Engineer: The target is a PilT protein domain protein from Pyrodictiaceae, and the binder is a three-helix minibinder.
Target sequence: MIVLDTSVYVDALIRFDAERSRRSLRVIDVVSRRNLPVYAPMLLVVELSGVLARYRPERAASHVAEITRFVNLVGYDTLHEEAVEVALRTGCRAADAFFIACARVTGSILATCDRIQAVNARRAGVEAYYLLDDGEYRRLTARLESV
Starting binder sequence, our first template: DFMKRVLRFFRDFIRRNFPDLKNIEDLLAVLDEADPDFQFLDLLDLAQGRDPEEAERRGSRYLREILARARRRQ

Predicted complex (target, then binder):
């Protein structure tokens, strides 16, 4: 099982950097091909909506809906207490706390393009991978392929 | 699921058109060189409001056009 941070979806969809985009798409492709369950907090919907509204104001809602059909969304009520515990433990910002809490509740690994989030996730006891570090990216893809 | 169909299309497209490429990352590197403005979001735009078969057809045509330009540069 895996949680993909908002940054993975954003880098996959919008080519801010070619290497980041390719790595994020590769991870999503492996997850899809292996049919691995993908989880995320409901907050993902809000974050994707904000980003996509800036790039595709008329199409954003439809795109968000299509992307989130790929994902098992975990509700705020389910994550609240765990997210508070993560925030107290790490001092991370609220968005990161929800993604890390989602990984803890579902027993998932976390993939992210945000280095600070990866560090805080590990401090909270989550197996996390920062995609822009070559070693971590290679270990993640190998782990996902091995089932 | 639309995302799974698009990703499966990428994998099949590699097998048919770039037998030397091993995975989607390699294909994306070719697409990036062929069209520096390429974004996966553009495929979602082409698919929006269409049935899955038409969306796949449009995405196919778009990718083939990009890749044809890349082949001419070789």
């Amino acid at each position: 099982m895996i949680v993909l941070d908002t940054s993975v979806y954003v880098d996959a969809l919008i080519r801010f950097d070619a290497e980041r985009s390719r790595r994020s798409l590769r991870v999503i492709d492996v997850v899809s091909r292996r049919n691995l369950p993908v989880y995320a907090p409901m907050l993902l919907v809000v974050e994707l909506s904000g980003v996509l509204a800036r790039y595709r104001p008329e199409r954003a809602a439809s795109h968000v809906a299509e992307i989130t059909r790929f994902v098992n969304l975990v509700g705020y009520d389910t994550l609240h207490e765990e997210a508070v515990e993560v925030a107290l433990r790490t001092g991370c910002r609220a968005a990161d706390a929800f993604f890390i809490a989602c990984a803890r509740v579902t027993g998932s690994i976390l993939a992210t393009c945000d280095r600070i989030q990866a560090v805080n996730a590990r401090r909270a006891g989550v197996e996390a991978y920062y995609l822009l570090d070559d070693g971590e990216y290679r270990r993640l893809t190998a782990r996902l392929e091995s089932v | 699921d639309f995302m799974k169909r698009v990703l499966r299309f990428f994998r099949d497209f590699i097998r048919r058109n770039f037998p030397d490429l091993k995975n989607i990352e390699d294909l994306l590197a070719v697409l990036d060189e062929a069209d520096p403005d390429f974004q996966f979001l553009d495929l979602l735009d082409l698919a929006q409001g269409r049935d899955p078969e038409e969306a796949e057809r449009r995405g196919s045509r778009y990718l083939r056009e990009i890749l044809a330009r890349a082949r001419r540069r070789q």
Every structure and every binding outcome discussed here is computed, not measured.

The first round combines Asp32→Glu/Phe40→Leu/Asp42→Asn. What do those residues do beforehand?

Analyst: Asp32, on the binder's second helix, forms salt bridges with target Arg15 and Arg22. On the third helix, Phe40 packs against target Leu13 and Leu25, and Asp42 forms a salt bridge with target Arg56. The trio is predicted to be tolerated: it ranks about level with the template, which stays as it was. Glu32 keeps both salt bridges and also reaches target Ala18. Leu40 keeps only Leu13, and Asn42 trades its salt bridge for a hydrogen bond to Arg56. Small gains and losses probably offset each other, though the edits can't be judged separately.

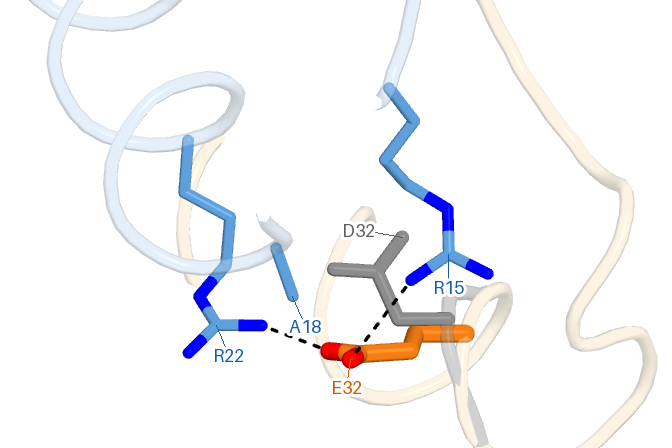
Close-up of Asp32→Glu beside target Arg15, Ala18 and Arg22, with the old side chain in gray, the new one in orange and the target's residues in blue. Only one of the repeated predictions is pictured each time, with dashes for its possible hydrogen bonds; the description keeps to bonds found in a majority of the models.

Engineer: Next, Gln48→Phe on its own.

Analyst: Gln48 sits in the loop after the third helix and lies against target Arg59, Ser62 and His63. The edit comes out behind in the prediction, so the template is unchanged. The model gives no dependable placement for the variant, so its new contacts can't be read. One plausible reason is polarity: phenylalanine can't hydrogen-bond through its side chain, and this patch of the target is polar.

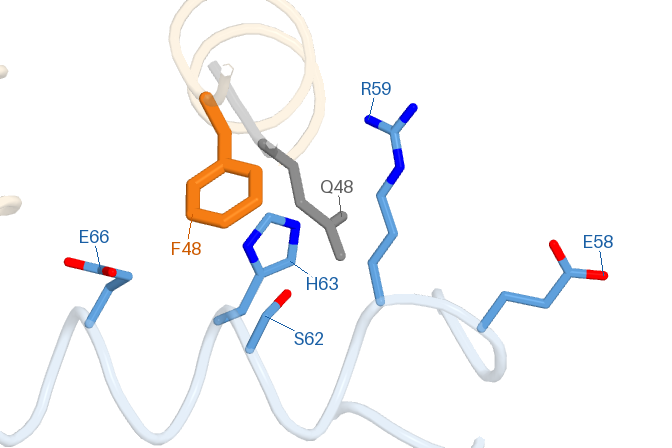
Close-up of Gln48→Phe with target Glu58, Arg59, Ser62, His63 and Glu66.

Engineer: The following round repeats that edit in company: Asp32→Phe/Gln39→Asp/Gln48→Phe.

Analyst: Asp32 has its salt bridges to target Arg15 and Arg22. Gln39, in the loop before the third helix, only grazes the target around Leu13, Ile14, Arg15 and Arg56. Gln48 is as before. Predicted binding is weaker than the template's, and nothing is carried forward. The pose is again uncertain. Gln48→Phe was already disfavored alone, so it may account for much of this; what the other two edits contribute stays open.

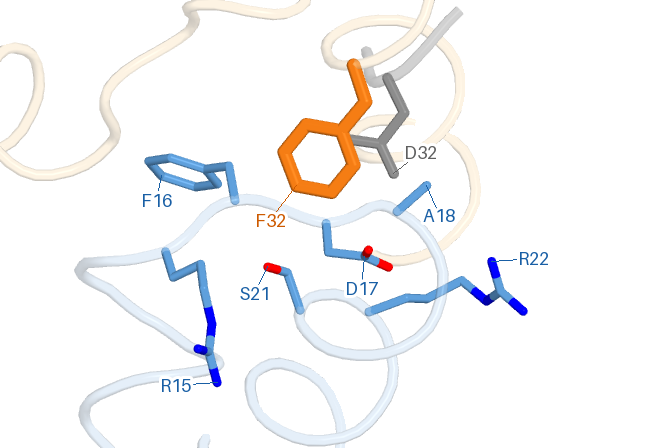
Close-up of Asp32→Phe with target Arg15, Phe16, Asp17, Ala18, Ser21 and Arg22.

Engineer: Now Arg11→Trp/Asp32→Gln/Leu44→Thr.

Analyst: Arg11, on the first helix, pairs with target Asp29 while sitting close to target Arg33, a like charge. Asp32 holds its two arginines, and Leu44 makes only slight contact with target Leu13, His63 and Ile67. The calculation disfavors the combination, and the template stands. No reliable pose shows what replaces those contacts. Tryptophan and glutamine are both uncharged, so lost salt bridges are a likely factor, but the round can't say which edit matters most.

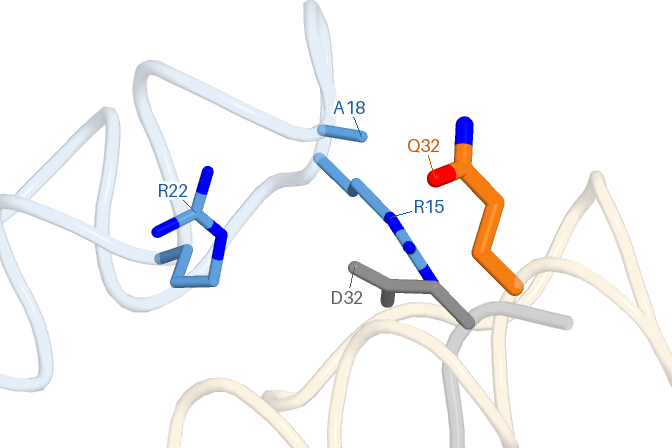
Close-up of Asp32→Gln with target Arg15, Ala18 and Arg22.

Engineer: Then a single edit, Asp45→Asn.

Analyst: Asp45, on the third helix, forms salt bridges with target Arg56 and Arg59 and a hydrogen bond to target His63. Replacing it is predicted to be damaging, and the template keeps its aspartate. The variant's contacts aren't resolved with confidence. Asparagine is nearly the same size but neutral, so the likely loss is the charge that faces two arginines.

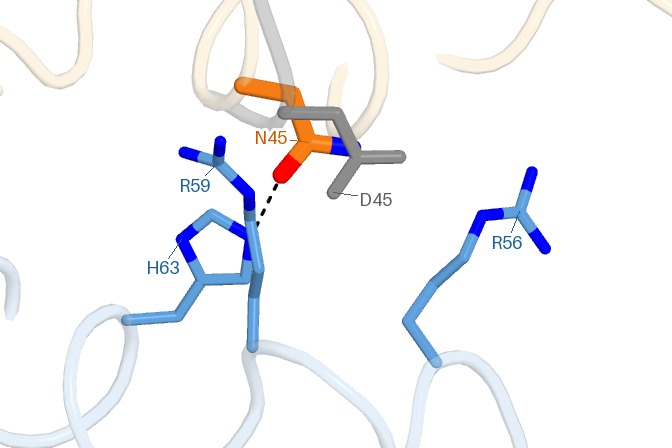
Close-up of Asp45→Asn with target Arg56, Arg59 and His63.

Engineer: What about Lys4→Arg/Asp45→Glu/Gln48→Glu?

Analyst: Lys4, on the first helix, hydrogen-bonds to target Asn35. Asp45 and Gln48 have the contacts already described. This trio is favored by the calculation and becomes the new template. Arg4 now packs on target Phe70. Glu45 keeps the salt bridge to Arg56 and the hydrogen bond to His63, though it only packs on Arg59. Glu48 hydrogen-bonds to target Ser62 and His63. Elsewhere, Gln39 gains a hydrogen bond to target Tyr55. More negative charge near the target's arginines may help, but the gain belongs to the three edits jointly.

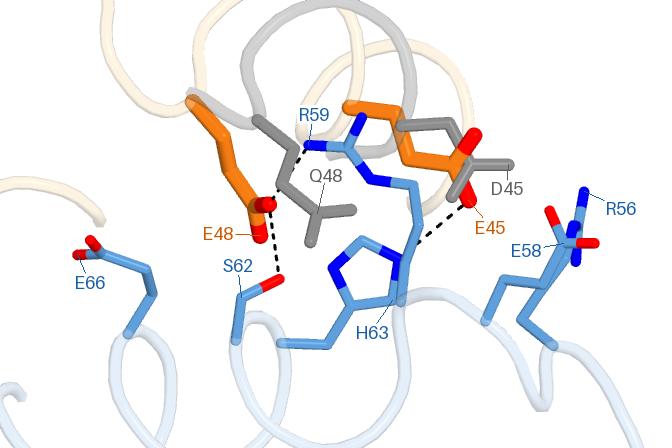
Close-up of Asp45→Glu/Gln48→Glu with target Arg56, Glu58, Arg59, Ser62, His63 and Glu66.

Engineer: The next edit reverses a charge in that template: Glu48→Arg.

Analyst: Glu48 has its hydrogen bonds to target Ser62 and His63 and also rests against target Glu66. The variant falls far behind in the prediction, so Glu48 stays. Its pose is too uncertain to interpret. Arginine would bring positive charge close to target Arg59, which may be the problem, although Glu66 is also nearby and should, if anything, welcome it.

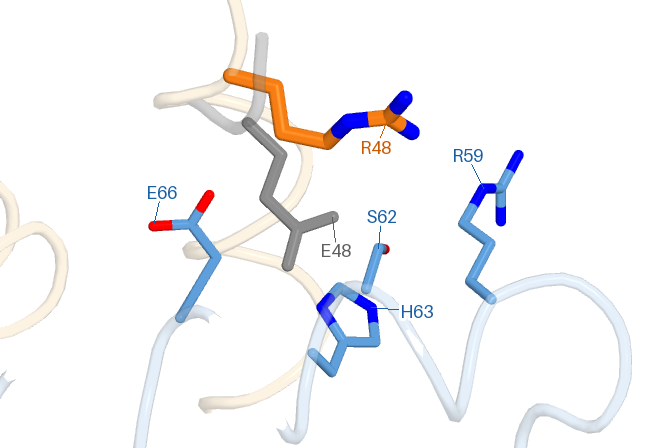
Close-up of Glu48→Arg with target Arg59, Ser62, His63 and Glu66.

Engineer: Now Phe2→Ile/Leu7→Met/Glu45→Met.

Analyst: Phe2 and Leu7 are on the first helix: Phe2 packs on target Glu66, Leu7 on target Ile28 and Asp29. Glu45 has its salt bridge to Arg56 and its hydrogen bond to His63. Together the edits are predicted to be severely damaging, and all three are dropped. No trustworthy contacts emerge. Methionine at 45 has no charge to offer Arg56, in keeping with the Asp45→Asn result, but the blame can't be divided among the three.

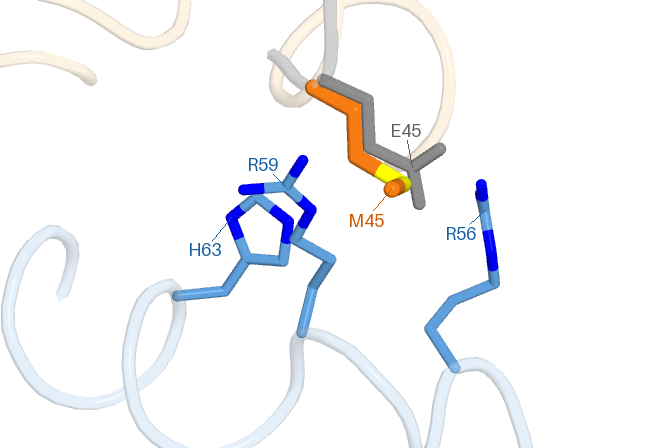
Close-up of Glu45→Met with target Arg56, Arg59 and His63.

Engineer: Leu41→Lys/Glu45→Asp/Glu48→Pro comes next.

Analyst: Leu41, on the third helix, packs against target Leu13, Tyr55, Arg56 and His63, and its backbone hydrogen-bonds with the backbone of Leu13. Glu45 and Glu48 make the polar contacts already noted. Predicted binding is far weaker, and the template doesn't change. The new arrangement is unresolved. Lysine would place a charge where a nonpolar side chain had packed, and proline would remove the acid at 48; either could hurt, and the round doesn't separate them.

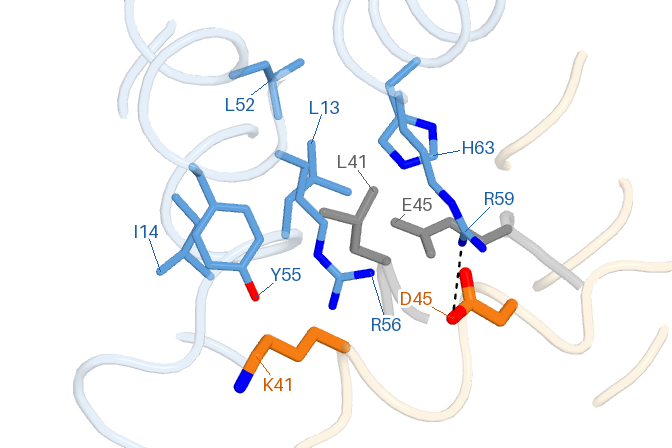
Close-up of Leu41→Lys/Glu45→Asp with target Leu13, Ile14, Leu52, Tyr55, Arg56, Arg59 and His63.

Engineer: Consider Met3→Glu alone.

Analyst: Met3, on the first helix, packs on target Phe70. The edit is strongly disfavored by the calculation, so methionine remains. The prediction offers no firm placement for the variant. The probable cause is the swap of a nonpolar side chain for a charged one beside an aromatic ring.

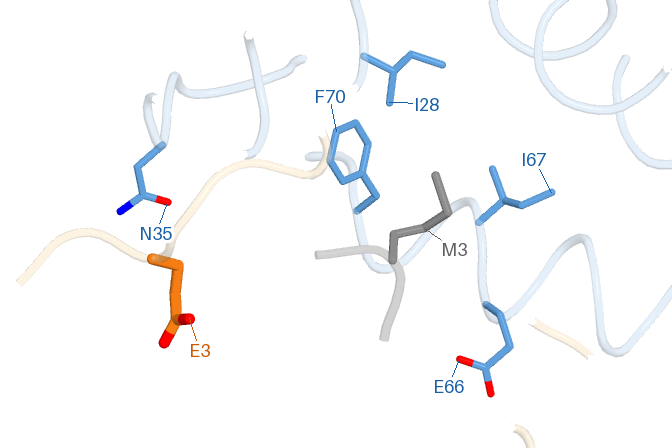
Close-up of Met3→Glu, with the variant laid onto the earlier design's pose, near target Ile28, Asn35, Glu66, Ile67 and Phe70.

Engineer: And Leu7→Thr?

Analyst: Leu7 packs on target Ile28 and Asp29. Threonine comes out well behind in the prediction, and the template keeps leucine. Its contacts can't be read with any confidence. Threonine is smaller and more polar, so it probably fills the space against Ile28 less well.

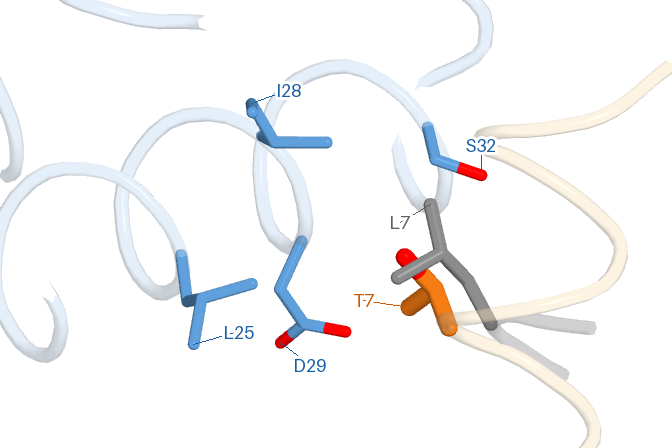
Close-up of Leu7→Thr with target Leu25, Ile28, Asp29 and Ser32.

Engineer: On the second helix, the edit is Leu28→Ala.

Analyst: Leu28 packs on target Arg22 and Leu25. The change is predicted to be highly damaging, and it isn't kept. The model doesn't commit to a pose here either. Alanine is nonpolar too but much shorter, which suggests that the bulk of the leucine matters.

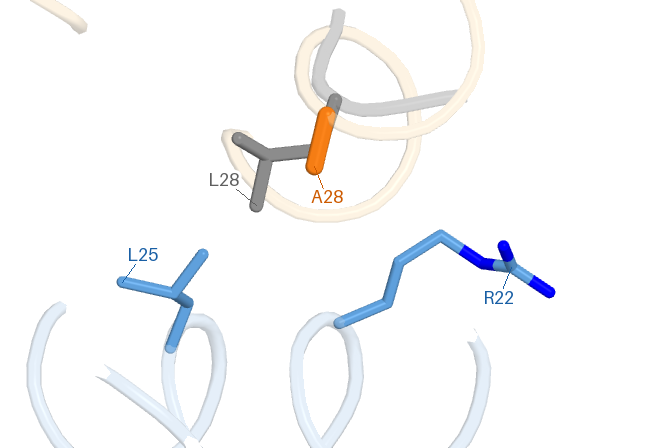
Close-up of Leu28→Ala with target Arg22 and Leu25.

Engineer: Asp32→Met returns to a position seen earlier, this time alone.

Analyst: Asp32 still has its salt bridges to target Arg15 and Arg22, and methionine can form neither. Even so, the edit comes out ahead in the prediction, and Met32 enters the template. Met32 packs on target Arg15, Ala18 and Arg22, and its backbone hydrogen-bonds to Arg15. The side chain of Gln39 also gains a hydrogen bond to the backbone of Arg15. A likely reading is that nonpolar contact with Ala18 and the carbon chains of the arginines more than repays the lost charge pairs.

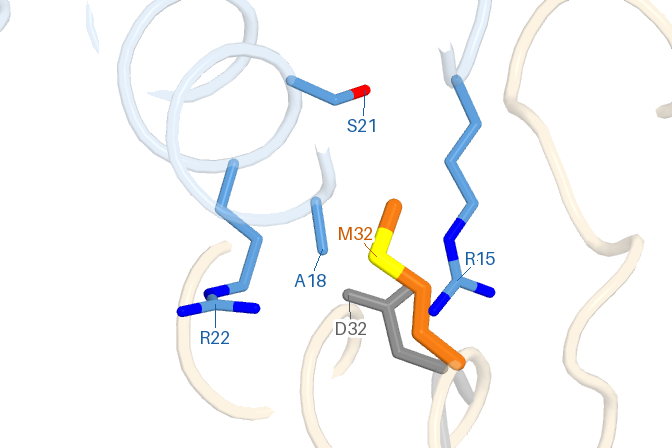
Close-up of Asp32→Met with target Arg15, Ala18, Ser21 and Arg22.

Engineer: Next, Arg11→Glu.

Analyst: Arg11 pairs with target Asp29 and sits uneasily near target Arg33. The reversal is heavily disfavored by the calculation, and Arg11 stays. This time the pose is readable: Glu11 forms a salt bridge with Arg33 but now crowds Asp29 with like charge. Nearby, Met3 and Arg4 lose their packing on target Phe70, though Arg4 regains a hydrogen bond to target Asn35. Repulsion from Asp29 probably contributes, but one pairing has replaced another, so the contacts only partly explain so large a drop.

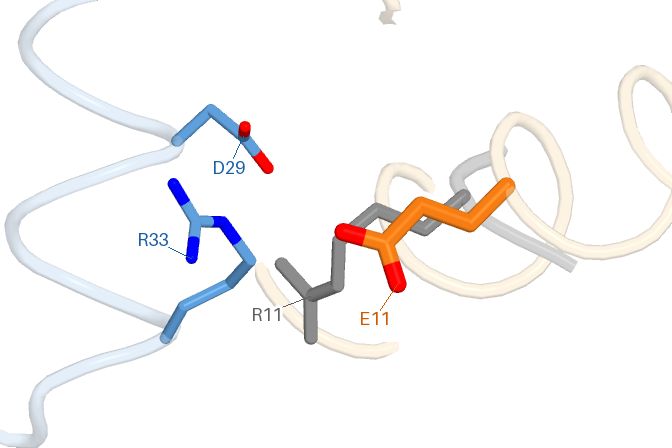
Close-up of Arg11→Glu with target Asp29 and Arg33.

Engineer: Back to the second helix, with Leu28→Gln.

Analyst: Leu28 has the same packing on target Arg22 and Leu25. Predicted binding is much weaker, and the leucine is retained. The variant's contacts are left undetermined. Glutamine is similar to leucine in size but polar, so bulk alone doesn't seem to be enough; a nonpolar surface appears to be needed as well.

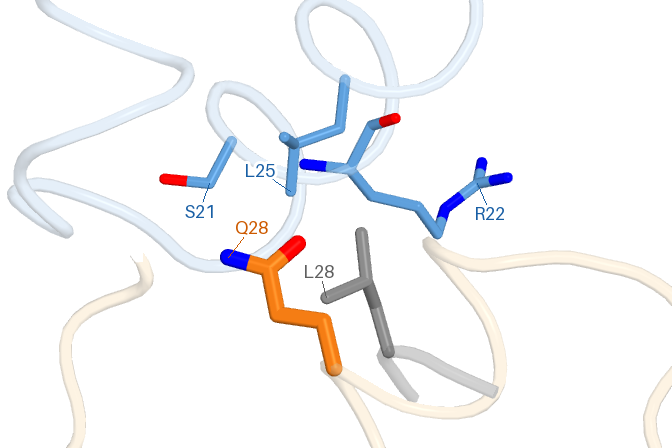
Close-up of Leu28→Gln with target Ser21, Arg22 and Leu25.

Engineer: How does Leu41→Phe fare?

Analyst: In the current template, Leu41 packs on target Leu13, Tyr55 and His63 and keeps its backbone pairing with Leu13. Phenylalanine is predicted to be very damaging here, and the template is untouched. No clear pose is available. Since the replacement is also nonpolar, its larger, rigid ring is the likelier difficulty.

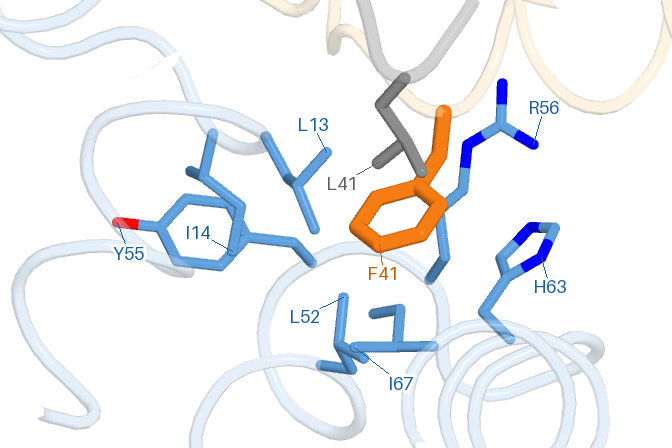
Close-up of Leu41→Phe with target Leu13, Ile14, Leu52, Tyr55, Arg56, His63 and Ile67.

Engineer: The same edit then appears in a group: Arg4→Leu/Leu41→Phe/Glu45→Asp.

Analyst: Arg4 packs on target Phe70, Leu41 is as just described, and Glu45 bonds to target Arg56 and His63. The group lands far behind the template in the prediction and is set aside. The interface is again unresolved. Leu41→Phe was enough to cause a large loss alone, so the effects of the other two edits remain unknown.

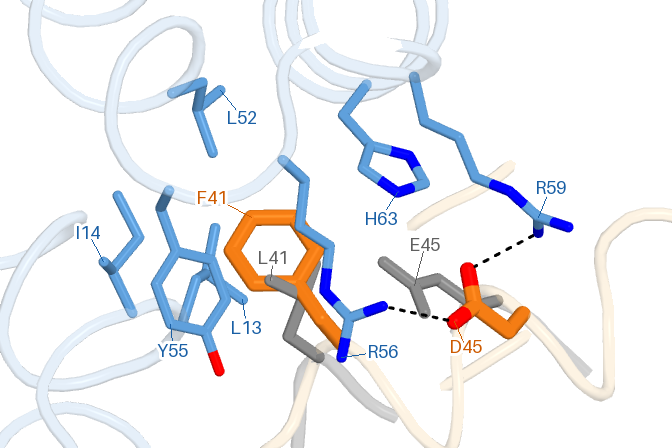
Close-up of Leu41→Phe/Glu45→Asp with target Leu13, Ile14, Leu52, Tyr55, Arg56, Arg59 and His63.

Engineer: Now Glu25→Tyr/Met32→Gln/Phe40→Ile.

Analyst: Glu25, on the second helix, forms a salt bridge with target Arg26 and a hydrogen bond to target Tyr137. Met32 packs on Arg15, Ala18 and Arg22, and Phe40 on target Leu25. The calculation strongly disfavors the trio, and the template holds. There is no dependable pose to compare. Tyrosine can't supply Glu25's charge, and glutamine is more polar than Met32, but neither can be singled out.

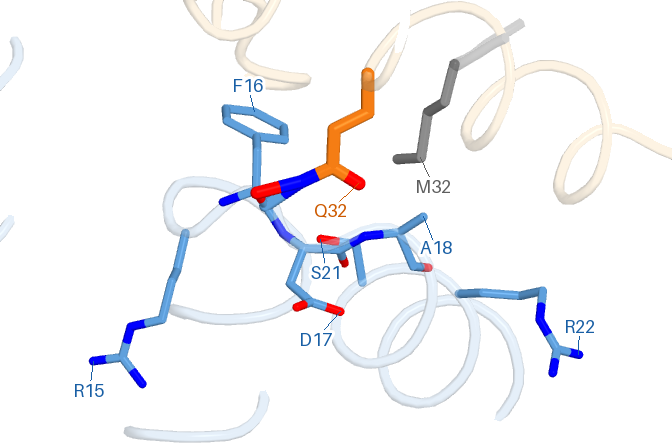
Close-up of Met32→Gln with target Arg15, Phe16, Asp17, Ala18, Ser21 and Arg22.

Engineer: Next is the first residue, Asp1→Ser.

Analyst: Asp1 lies in the loop before the first helix and only brushes target Arg69. The edit is predicted to be advantageous, and Ser1 joins the template. Ser1 touches Arg69 and Phe70 just as lightly. The contacts don't explain the gain; losing an acid near an arginine might even have been expected to cost something.

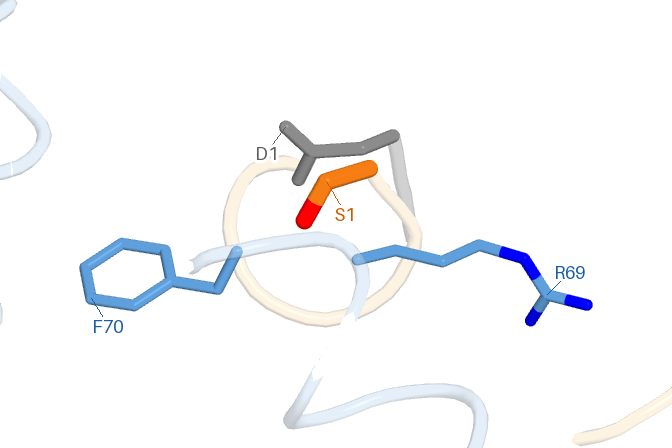
Close-up of Asp1→Ser with target Arg69 and Phe70.

Engineer: Which design is the overall best?

Analyst: It is the template as it now stands, carrying Asp1→Ser, Lys4→Arg, Asp32→Met, Asp45→Glu and Gln48→Glu. Its predicted binding is far stronger than the starting design's, and its modelled interface is confident.
Final binder sequence: SFMRRVLRFFRDFIRRNFPDLKNIEDLLAVLMEADPDFQFLDLLELAEGRDPEEAERRGSRYLREILARARRRQ

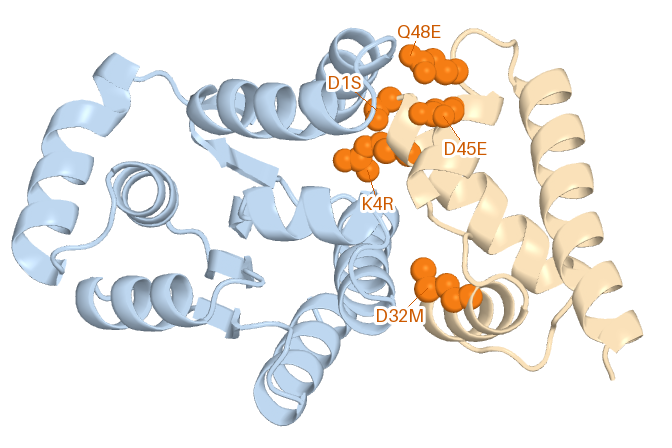
The whole final complex, with the target in pale blue, the binder in pale orange and the side chains that differ from the start shown as orange spheres.

Engineer: So what does this target want from a binder?

Analyst: The predictions favor a nonpolar core with charged groups placed around it. Leucine suits positions 7, 28 and 41: threonine fails at 7, alanine and glutamine at 28, and phenylalanine at 41. Met3 should stay nonpolar beside target Phe70 and Ile28; glutamate is damaging there.

Position 32, facing target Arg15, Ala18 and Arg22, favors methionine over aspartate. Phenylalanine and glutamine did poorly there, but only alongside other edits.

Around target Arg56, Arg59 and His63, the predictions favor acids at 45 and 48. Neutral asparagine is disfavored at 45, as are phenylalanine and arginine at 48. Glutamate entered both positions in a shared round, together with Arg4, so its advantage over the original residues isn't isolated at any of the three. Arg11 should keep its positive charge toward target Asp29.

Glu25 and Phe40 make sensible contacts, but they were edited only in groups, so their importance is less certain. Serine at position 1 is favored for reasons the contacts don't reveal. The main things to avoid are polar or undersized replacements in the leucine core, an oversized ring at 41, and reversed charges at 11 or 48.